# Mutating a minibinder against an actinomycete membrane protein

The target is an integral membrane protein from Actinomycetes.

Target sequence: MSGPRPVVLFAAATTSYVANVALGTSAATGLVRTHRFRWVHHAVYVSTSVLAGAAASSLLWSPSRAGLRLLPAAVPLAVVPYVSARSRRHPLLALSAAPFFVASLTAALKEQHGVP

Starting binder: PPEIEKLEKLKEELMKLASETAKQMVILQLEIFAIIKEDDEEEDDEEDEEEEEEIDKKLYKLRYMLYKKAYKWITLVDLMDEIQAKIEELKNQ

The predicted pose of the binder on its target:
């Protein structure tokens, strides 16, 4: 009958993305000084990429079209690992994806509430 | 039916515009990455505060342009979805 609704995947992906940006910004400004920050940040990046991929895959198994708005985020997500997490400008690259995550979640919420 | 054909042609034109907007966004995204990557590789070198400010101004301008293109892309996709919903409504009459 029903699996997880696509809105759940978009909410999870967006939440993970926000956490990733917050961690990256904290490291860039020196607010977090743990040597273990790098592996946590990497784990959150992997989680964000998996969740974003799962949310976008809803285009293939669901009537939802919200994932179309998320597709351009693939570029910044793909290139982010090639810039040092210690760079003060690293979060700016990640922020290039922000409008696409927000738009995809907004679209998924509208679809859940029956808004065209 | 002529009404459905008109809507399909409109969607096709919007798709062409969306495709061009997507190309512009990719170019901007990669330019931002290139600037940040080059700066990251030279971080330990002789950079002064004036050079850092010029890089920040350039990145701000590029991000602003990218966000404008992102809003355009999102608007086009929303409009194409509304047109497709109308086409399907008309086919079910």
């Amino acid at each position: 009958m029903s699996g997880p609704r696509p809105v759940v995947l978009f909410a999870a992906a967006t939440t993970s993305y926000v956490a990733n940006v917050a961690l990256g910004t904290s490291a860039a400004t020196g607010l977090v000084r743990t040597h273990r920050f790098r592996w946590v940040h990497h784990a959150v990046y992997v989680s964000t990429s998996v969740l974003a991929g799962a949310a976008a895959s809803s285009l293939l198994w669901s009537p939802s079209r919200a994932g179309l708005r998320l597709l351009p985020a693939a570029v910044p997500l793909a290139v982010v690992p090639y810039v040092s997490a210690r760079s003060r400008r690293h979060p700016l690259l990640a922020l290039s994806a922000a409008p696409f995550f927000v738009a995809s979640l907004t679209a998924a919420l509208k679809e859940q509430h029956g808004v065209p | 039916p002529p009404e459905i054909e008109k809507l399909e042609k409109l969607k096709e034109e919007l798709m062409k515009l969306a495709s061009e907007t997507a190309k512009q966004m990719v170019i901007l995204q990669l330019e931002i990455f290139a600037i940040i990557k080059e700066d990251d590789e030279e971080e330990d070198d002789e950079e002064d505060e004036e050079e850092e400010e010029e890089i920040d101004k350039k990145l701000y301008k590029l991000r602003y342009m990218l966000y404008k293109k992102a809003y355009k892309w999102i608007t086009l996709v929303d409009l194409m979805d509304e047109i497709q919903a109308k086409i399907e409504e008309l086919k079910n009459q």

Every structure and effect described here is a model's prediction, untested by experiment.

## Val77 to Asn

The binder's Val77, in helix 2, rests against target Leu68 and Arg69. Is binding gained or reduced with Asn here?

Prediction: Gained. Asn77 lies against Arg69 and hydrogen-bonds to it through its own backbone, while binder Trp73 bonds to the backbone of target Leu68. These added bonds probably help. This mutant becomes the baseline, replaced only when another improves on it.

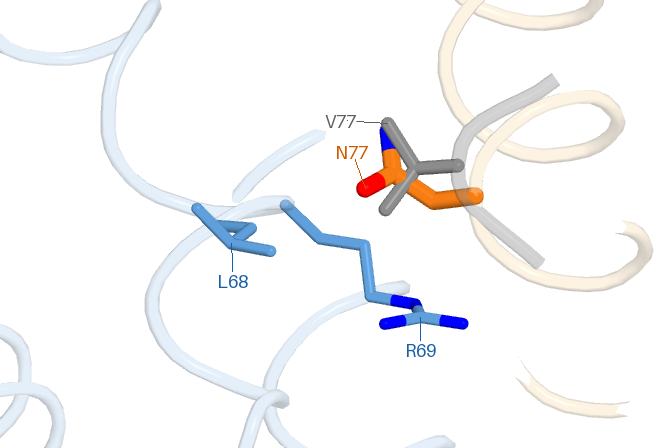
Val77 to Asn beside Leu68 and Arg69, with the old side chain gray, the new one orange and target residues blue. In every panel, a dashed line is a polar contact in that particular model; the description keeps to bonds found in a majority of the models.

## Phe33 to Tyr and Asp78 to Trp

Binder Phe33, in helix 1, touches target Val79, Tyr82, Val83 and Leu93; Asp78 forms a salt bridge with target Arg69. How do Tyr33 and Trp78 together affect complex formation?

Prediction: It is strongly disfavoured. No reliable binding arrangement emerges, and either mutation could be responsible.

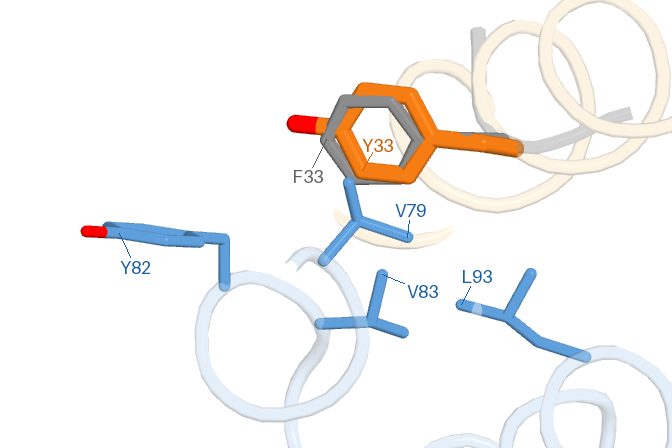
Phe33 to Tyr with target Val79, Tyr82, Val83 and Leu93.

## Ala22 to Phe

Binder Ala22, in helix 1, makes no lasting target contact. Briefly, what effect is expected from Phe?

Prediction: Enhanced binding. Phe22 reaches target Leu71 and Pro72, and binder Val26 now meets target Val75. A larger hydrophobic side chain apparently covers surface that alanine cannot reach. This becomes the baseline.

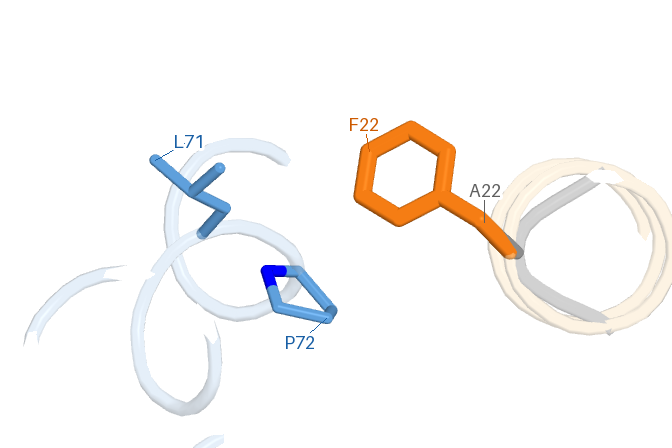
Ala22 to Phe with target Leu71 and Pro72.

## Phe33 to Tyr

Binder Phe33 sits among target Val79, Tyr82, Val83 and Leu93. My budget covers only improvements; does Tyr alone qualify?

Prediction: It doesn't; binding is about flat. Tyr33 keeps the same partners, so its hydroxyl seems tolerated. This casts suspicion for the earlier collapse on Trp78, which removes a salt bridge and adds bulk.

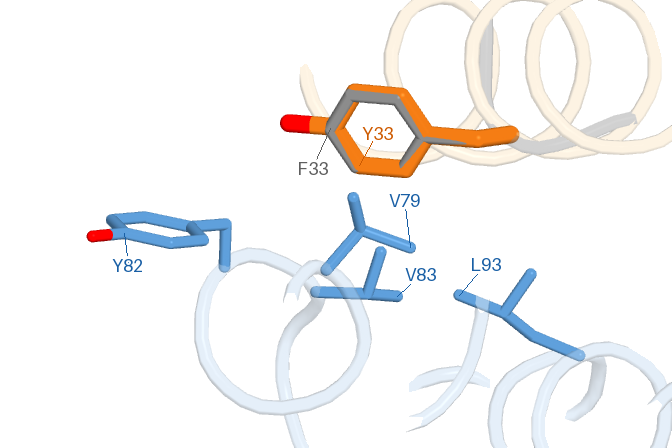
Phe33 to Tyr beside target Val79, Tyr82, Val83 and Leu93.

## Ile74 to Arg and Asp81 to Gln

In binder helix 2, Ile74 touches target Ala103, and Asp81 forms salt bridges with target Arg65 and Arg69. Is binding gained or reduced with Arg74 and Gln81?

Prediction: Greatly reduced, with no dependable docking. Placing a charge on a hydrophobic contact and removing an acid beside two arginines could both hurt; their shares cannot be separated.

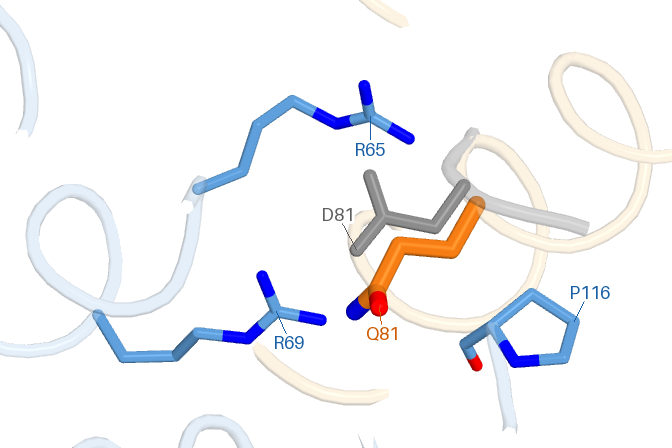
Asp81 to Gln, overlaid on the earlier design's pose, with target Arg65, Arg69 and Pro116.

## Met25 to Ile and Arg63 to Met

Binder Met25, in helix 1, touches target Pro72 and Phe100; Arg63, in helix 2, only grazes target Leu92. What do Ile25 and Met63 do to complex formation?

Prediction: It is favoured. Ile25 keeps only Phe100, Met63 settles against target Leu95 and Ser96, and binder Leu59 and Tyr60 gain Leu92. Removing a charge from this largely hydrophobic patch plausibly helps, though neither mutation is tried alone. Both join the baseline.

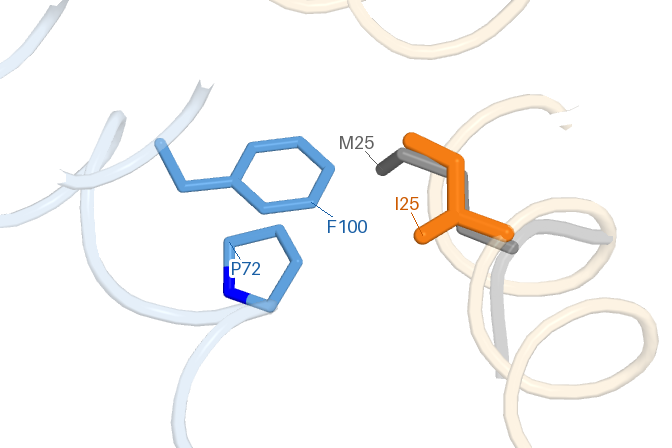
Met25 to Ile with target Pro72 and Phe100.

## Leu59 to Tyr

Binder Leu59, in helix 2, lies against target Arg89 and Leu92. In short, what should Tyr do?

Prediction: Diminish binding. Tyr59 hydrogen-bonds to the Leu92 backbone but leaves Arg89. Binder Asp56 loses its salt bridge with target Arg88, and Tyr60 loses Leu92, suggesting that the ring disturbs its neighbours. Leu59 stays.

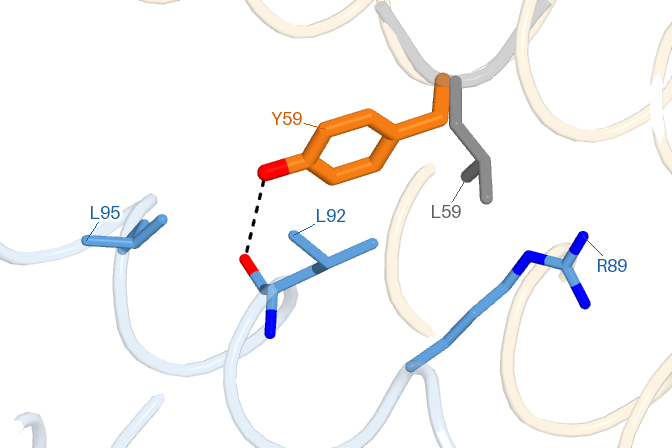
Leu59 to Tyr with target Arg89, Leu92 and Leu95.

## Asn77 to Arg

Binder Asn77 touches target Arg69 and bonds to it through its own backbone. If I can afford only better binders, does Arg qualify?

Prediction: No; binding hardly moves. Arg77 keeps the backbone bond, which may matter more than the side chain, and takes over contact with target Leu68 from binder Trp73. Asn77 stays.

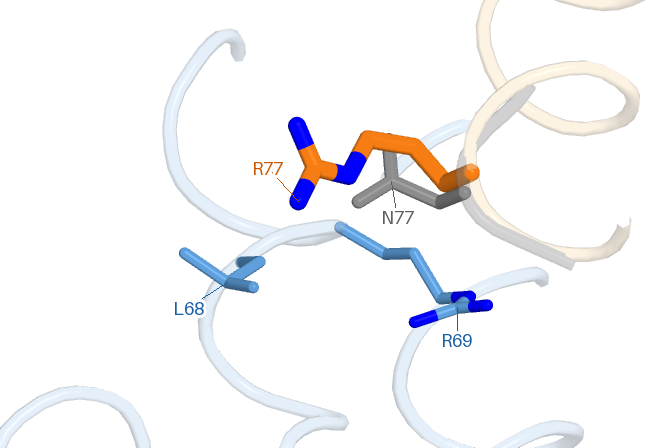
Asn77 to Arg with target Leu68 and Arg69.

## Phe22 to His and Tyr67 to Trp

Binder Phe22 covers target Leu71 and Pro72. Tyr67, in helix 2, touches target Pro99 and hydrogen-bonds to the Leu95 backbone. Do His22 and Trp67 bring a gain or a reduction?

Prediction: A reduction. His22 retains only Pro72, Trp67 preserves tyrosine's contacts, and binder Trp73 loses target Leu68. Histidine's polarity or tryptophan's bulk could be the cause. Neither is kept.

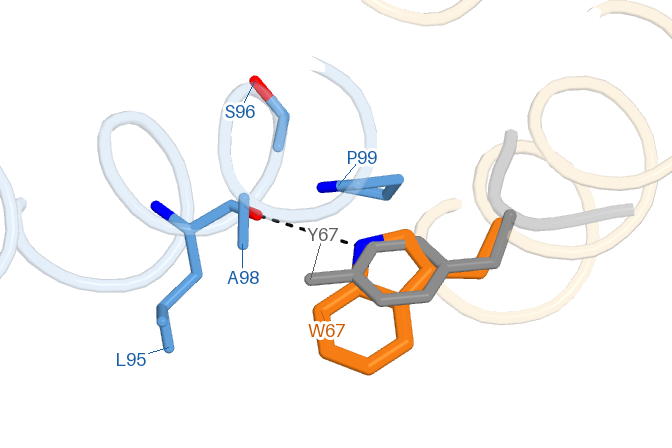
Tyr67 to Trp with target Leu95, Ser96, Ala98 and Pro99.

## Phe22 to Leu and Ile55 to Lys

Binder Phe22 touches target Leu71 and Pro72, while Ile55, in helix 2, leans on target Arg89. How does complex formation respond to Leu22 and Lys55?

Prediction: It is essentially unaffected. Leu22 holds Pro72, and Lys55 touches Arg89 despite their like charges, perhaps through its hydrocarbon stem. The baseline stands.

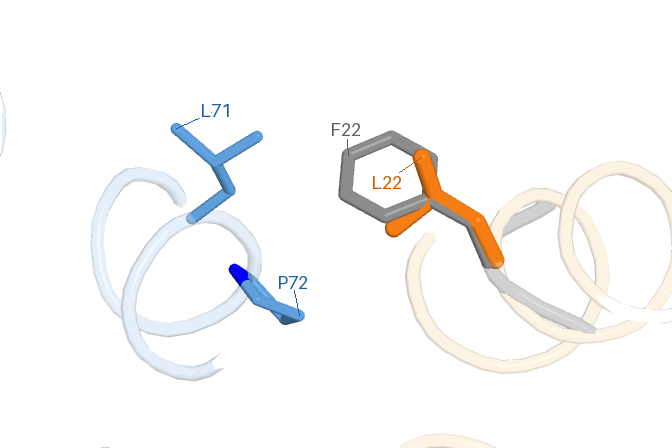
Phe22 to Leu with target Leu71 and Pro72.

## Ile55 to Leu

Binder Ile55 rests on target Arg89. For a short report, what is expected of Leu?

Prediction: No appreciable effect. Leu55 makes the same contact, which apparently accepts several shapes. Ile55 stays.

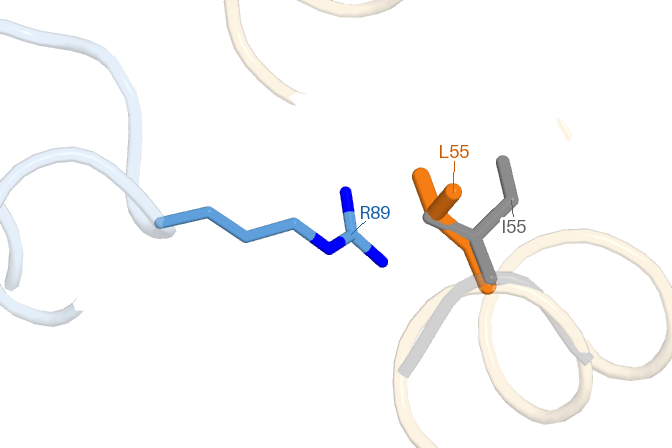
Ile55 to Leu with target Arg89.

## Leu66 to Ile

Binder Leu66, in helix 2, touches target Ser96. Does Ile earn a place in a budget reserved for improvements?

Prediction: It doesn't; binding stays level. Ile66 also meets Ser96, probably because it is similar in size and equally nonpolar. Leu66 stays.

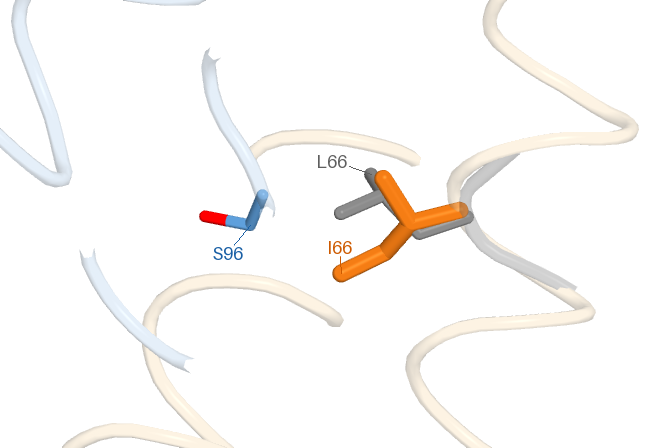
Leu66 to Ile with target Ser96.

## Phe22 to Leu

Binder Phe22 spans target Leu71 and Pro72. Is binding gained or reduced with Leu alone?

Prediction: Neither; it is about unchanged. Leu22 gives up Leu71, suggesting that hydrophobic cover for Pro72 is enough. Phe22 stays.

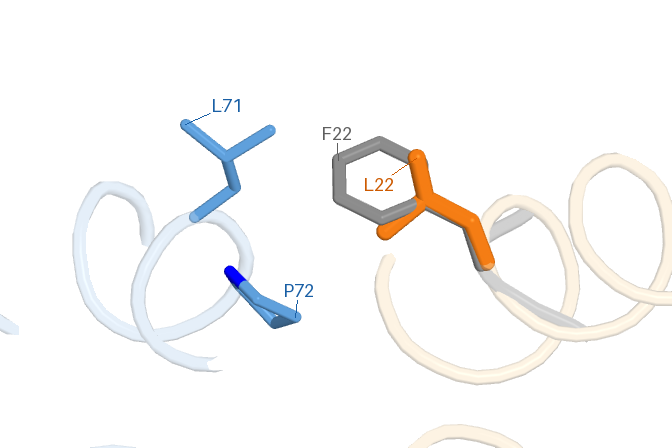
Phe22 to Leu beside target Leu71 and Pro72.

## Trp73 to Tyr

Binder Trp73, in helix 2, touches target Leu68, Arg69, Pro72 and Phe100, and hydrogen-bonds to the Leu68 backbone. What does Tyr mean for complex formation?

Prediction: Little change. Tyr73 loses Arg69 and Phe100 but keeps Leu68, Pro72 and the hydrogen bond, which seem sufficient. Trp73 stays.

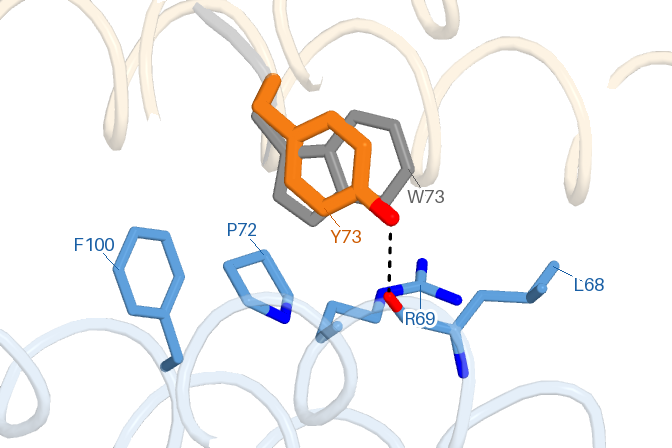
Trp73 to Tyr with target Leu68, Arg69, Pro72 and Phe100.

## Ile83 to Thr

Binder Ile83, in helix 2, has no persistent target partner. What should Thr do?

Prediction: Have no real effect, presumably because Thr83 also stays clear of the target. Ile83 remains.

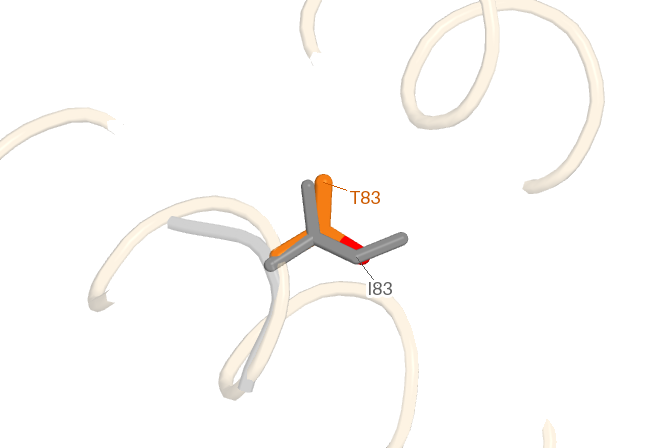
Ile83 to Thr, with no target residue near enough to draw.

## Asp56 to Pro and Tyr67 to Glu

Binder Asp56, in helix 2, forms salt bridges with target Arg88 and Arg89; Tyr67 engages target Leu95 and Pro99. Do Pro56 and Glu67 qualify if I pay only for gains?

Prediction: They don't; binding goes down. Pro56 merely brushes Arg89, Glu67 finds no stable partner, and several helix 1 contacts disappear. Lost salt bridges, proline's strain on the helix and the missing ring could each contribute. Both mutations are dropped.

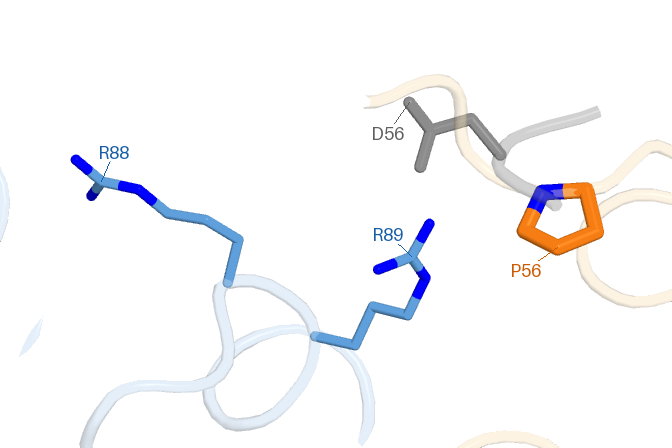
Asp56 to Pro with target Arg88 and Arg89.

## What does this target want from a binder?

The best design carries Val77 to Asn, Ala22 to Phe, Met25 to Ile and Arg63 to Met, and is predicted to bind far better than the start.

Final binder: PPEIEKLEKLKEELMKLASETFKQIVILQLEIFAIIKEDDEEEDDEEDEEEEEEIDKKLYKLMYMLYKKAYKWITLNDLMDEIQAKIEELKNQ

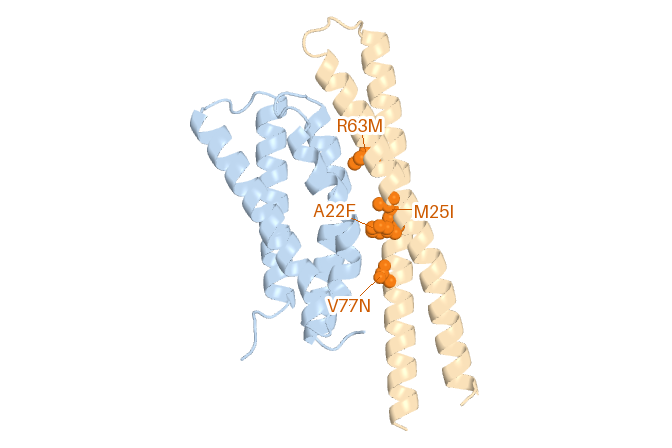
The final complex, with the target pale blue, the binder pale orange and the mutated side chains as orange spheres.

The predictions favour a hydrophobic centre: Phe or Leu at binder position 22 over target Pro72, Phe or Tyr at 33 near target Val79 and Tyr82, and Trp or Tyr at 73 against target Leu68. Binder Ile25, Leu59, Met63, Tyr67 and Ile74 cover the target's stretch from Leu92 to Ala103. Binder position 77 does well with Asn or Arg, while 55, 66 and 83 tolerate the substitutions tried.

On either side, the modelled interface pairs acids with arginines: binder Asp39, Glu52 and Asp56 with the target's Arg88 and Arg89 patch, and Asp78 and Asp81 with its Arg65 and Arg69 patch.

The predictions argue against Tyr at binder position 59 and against combining His22 with Trp67. They also discourage removing Asp56, Asp78 or Asp81, or placing charges at 67 or 74, though that evidence comes only from double mutants.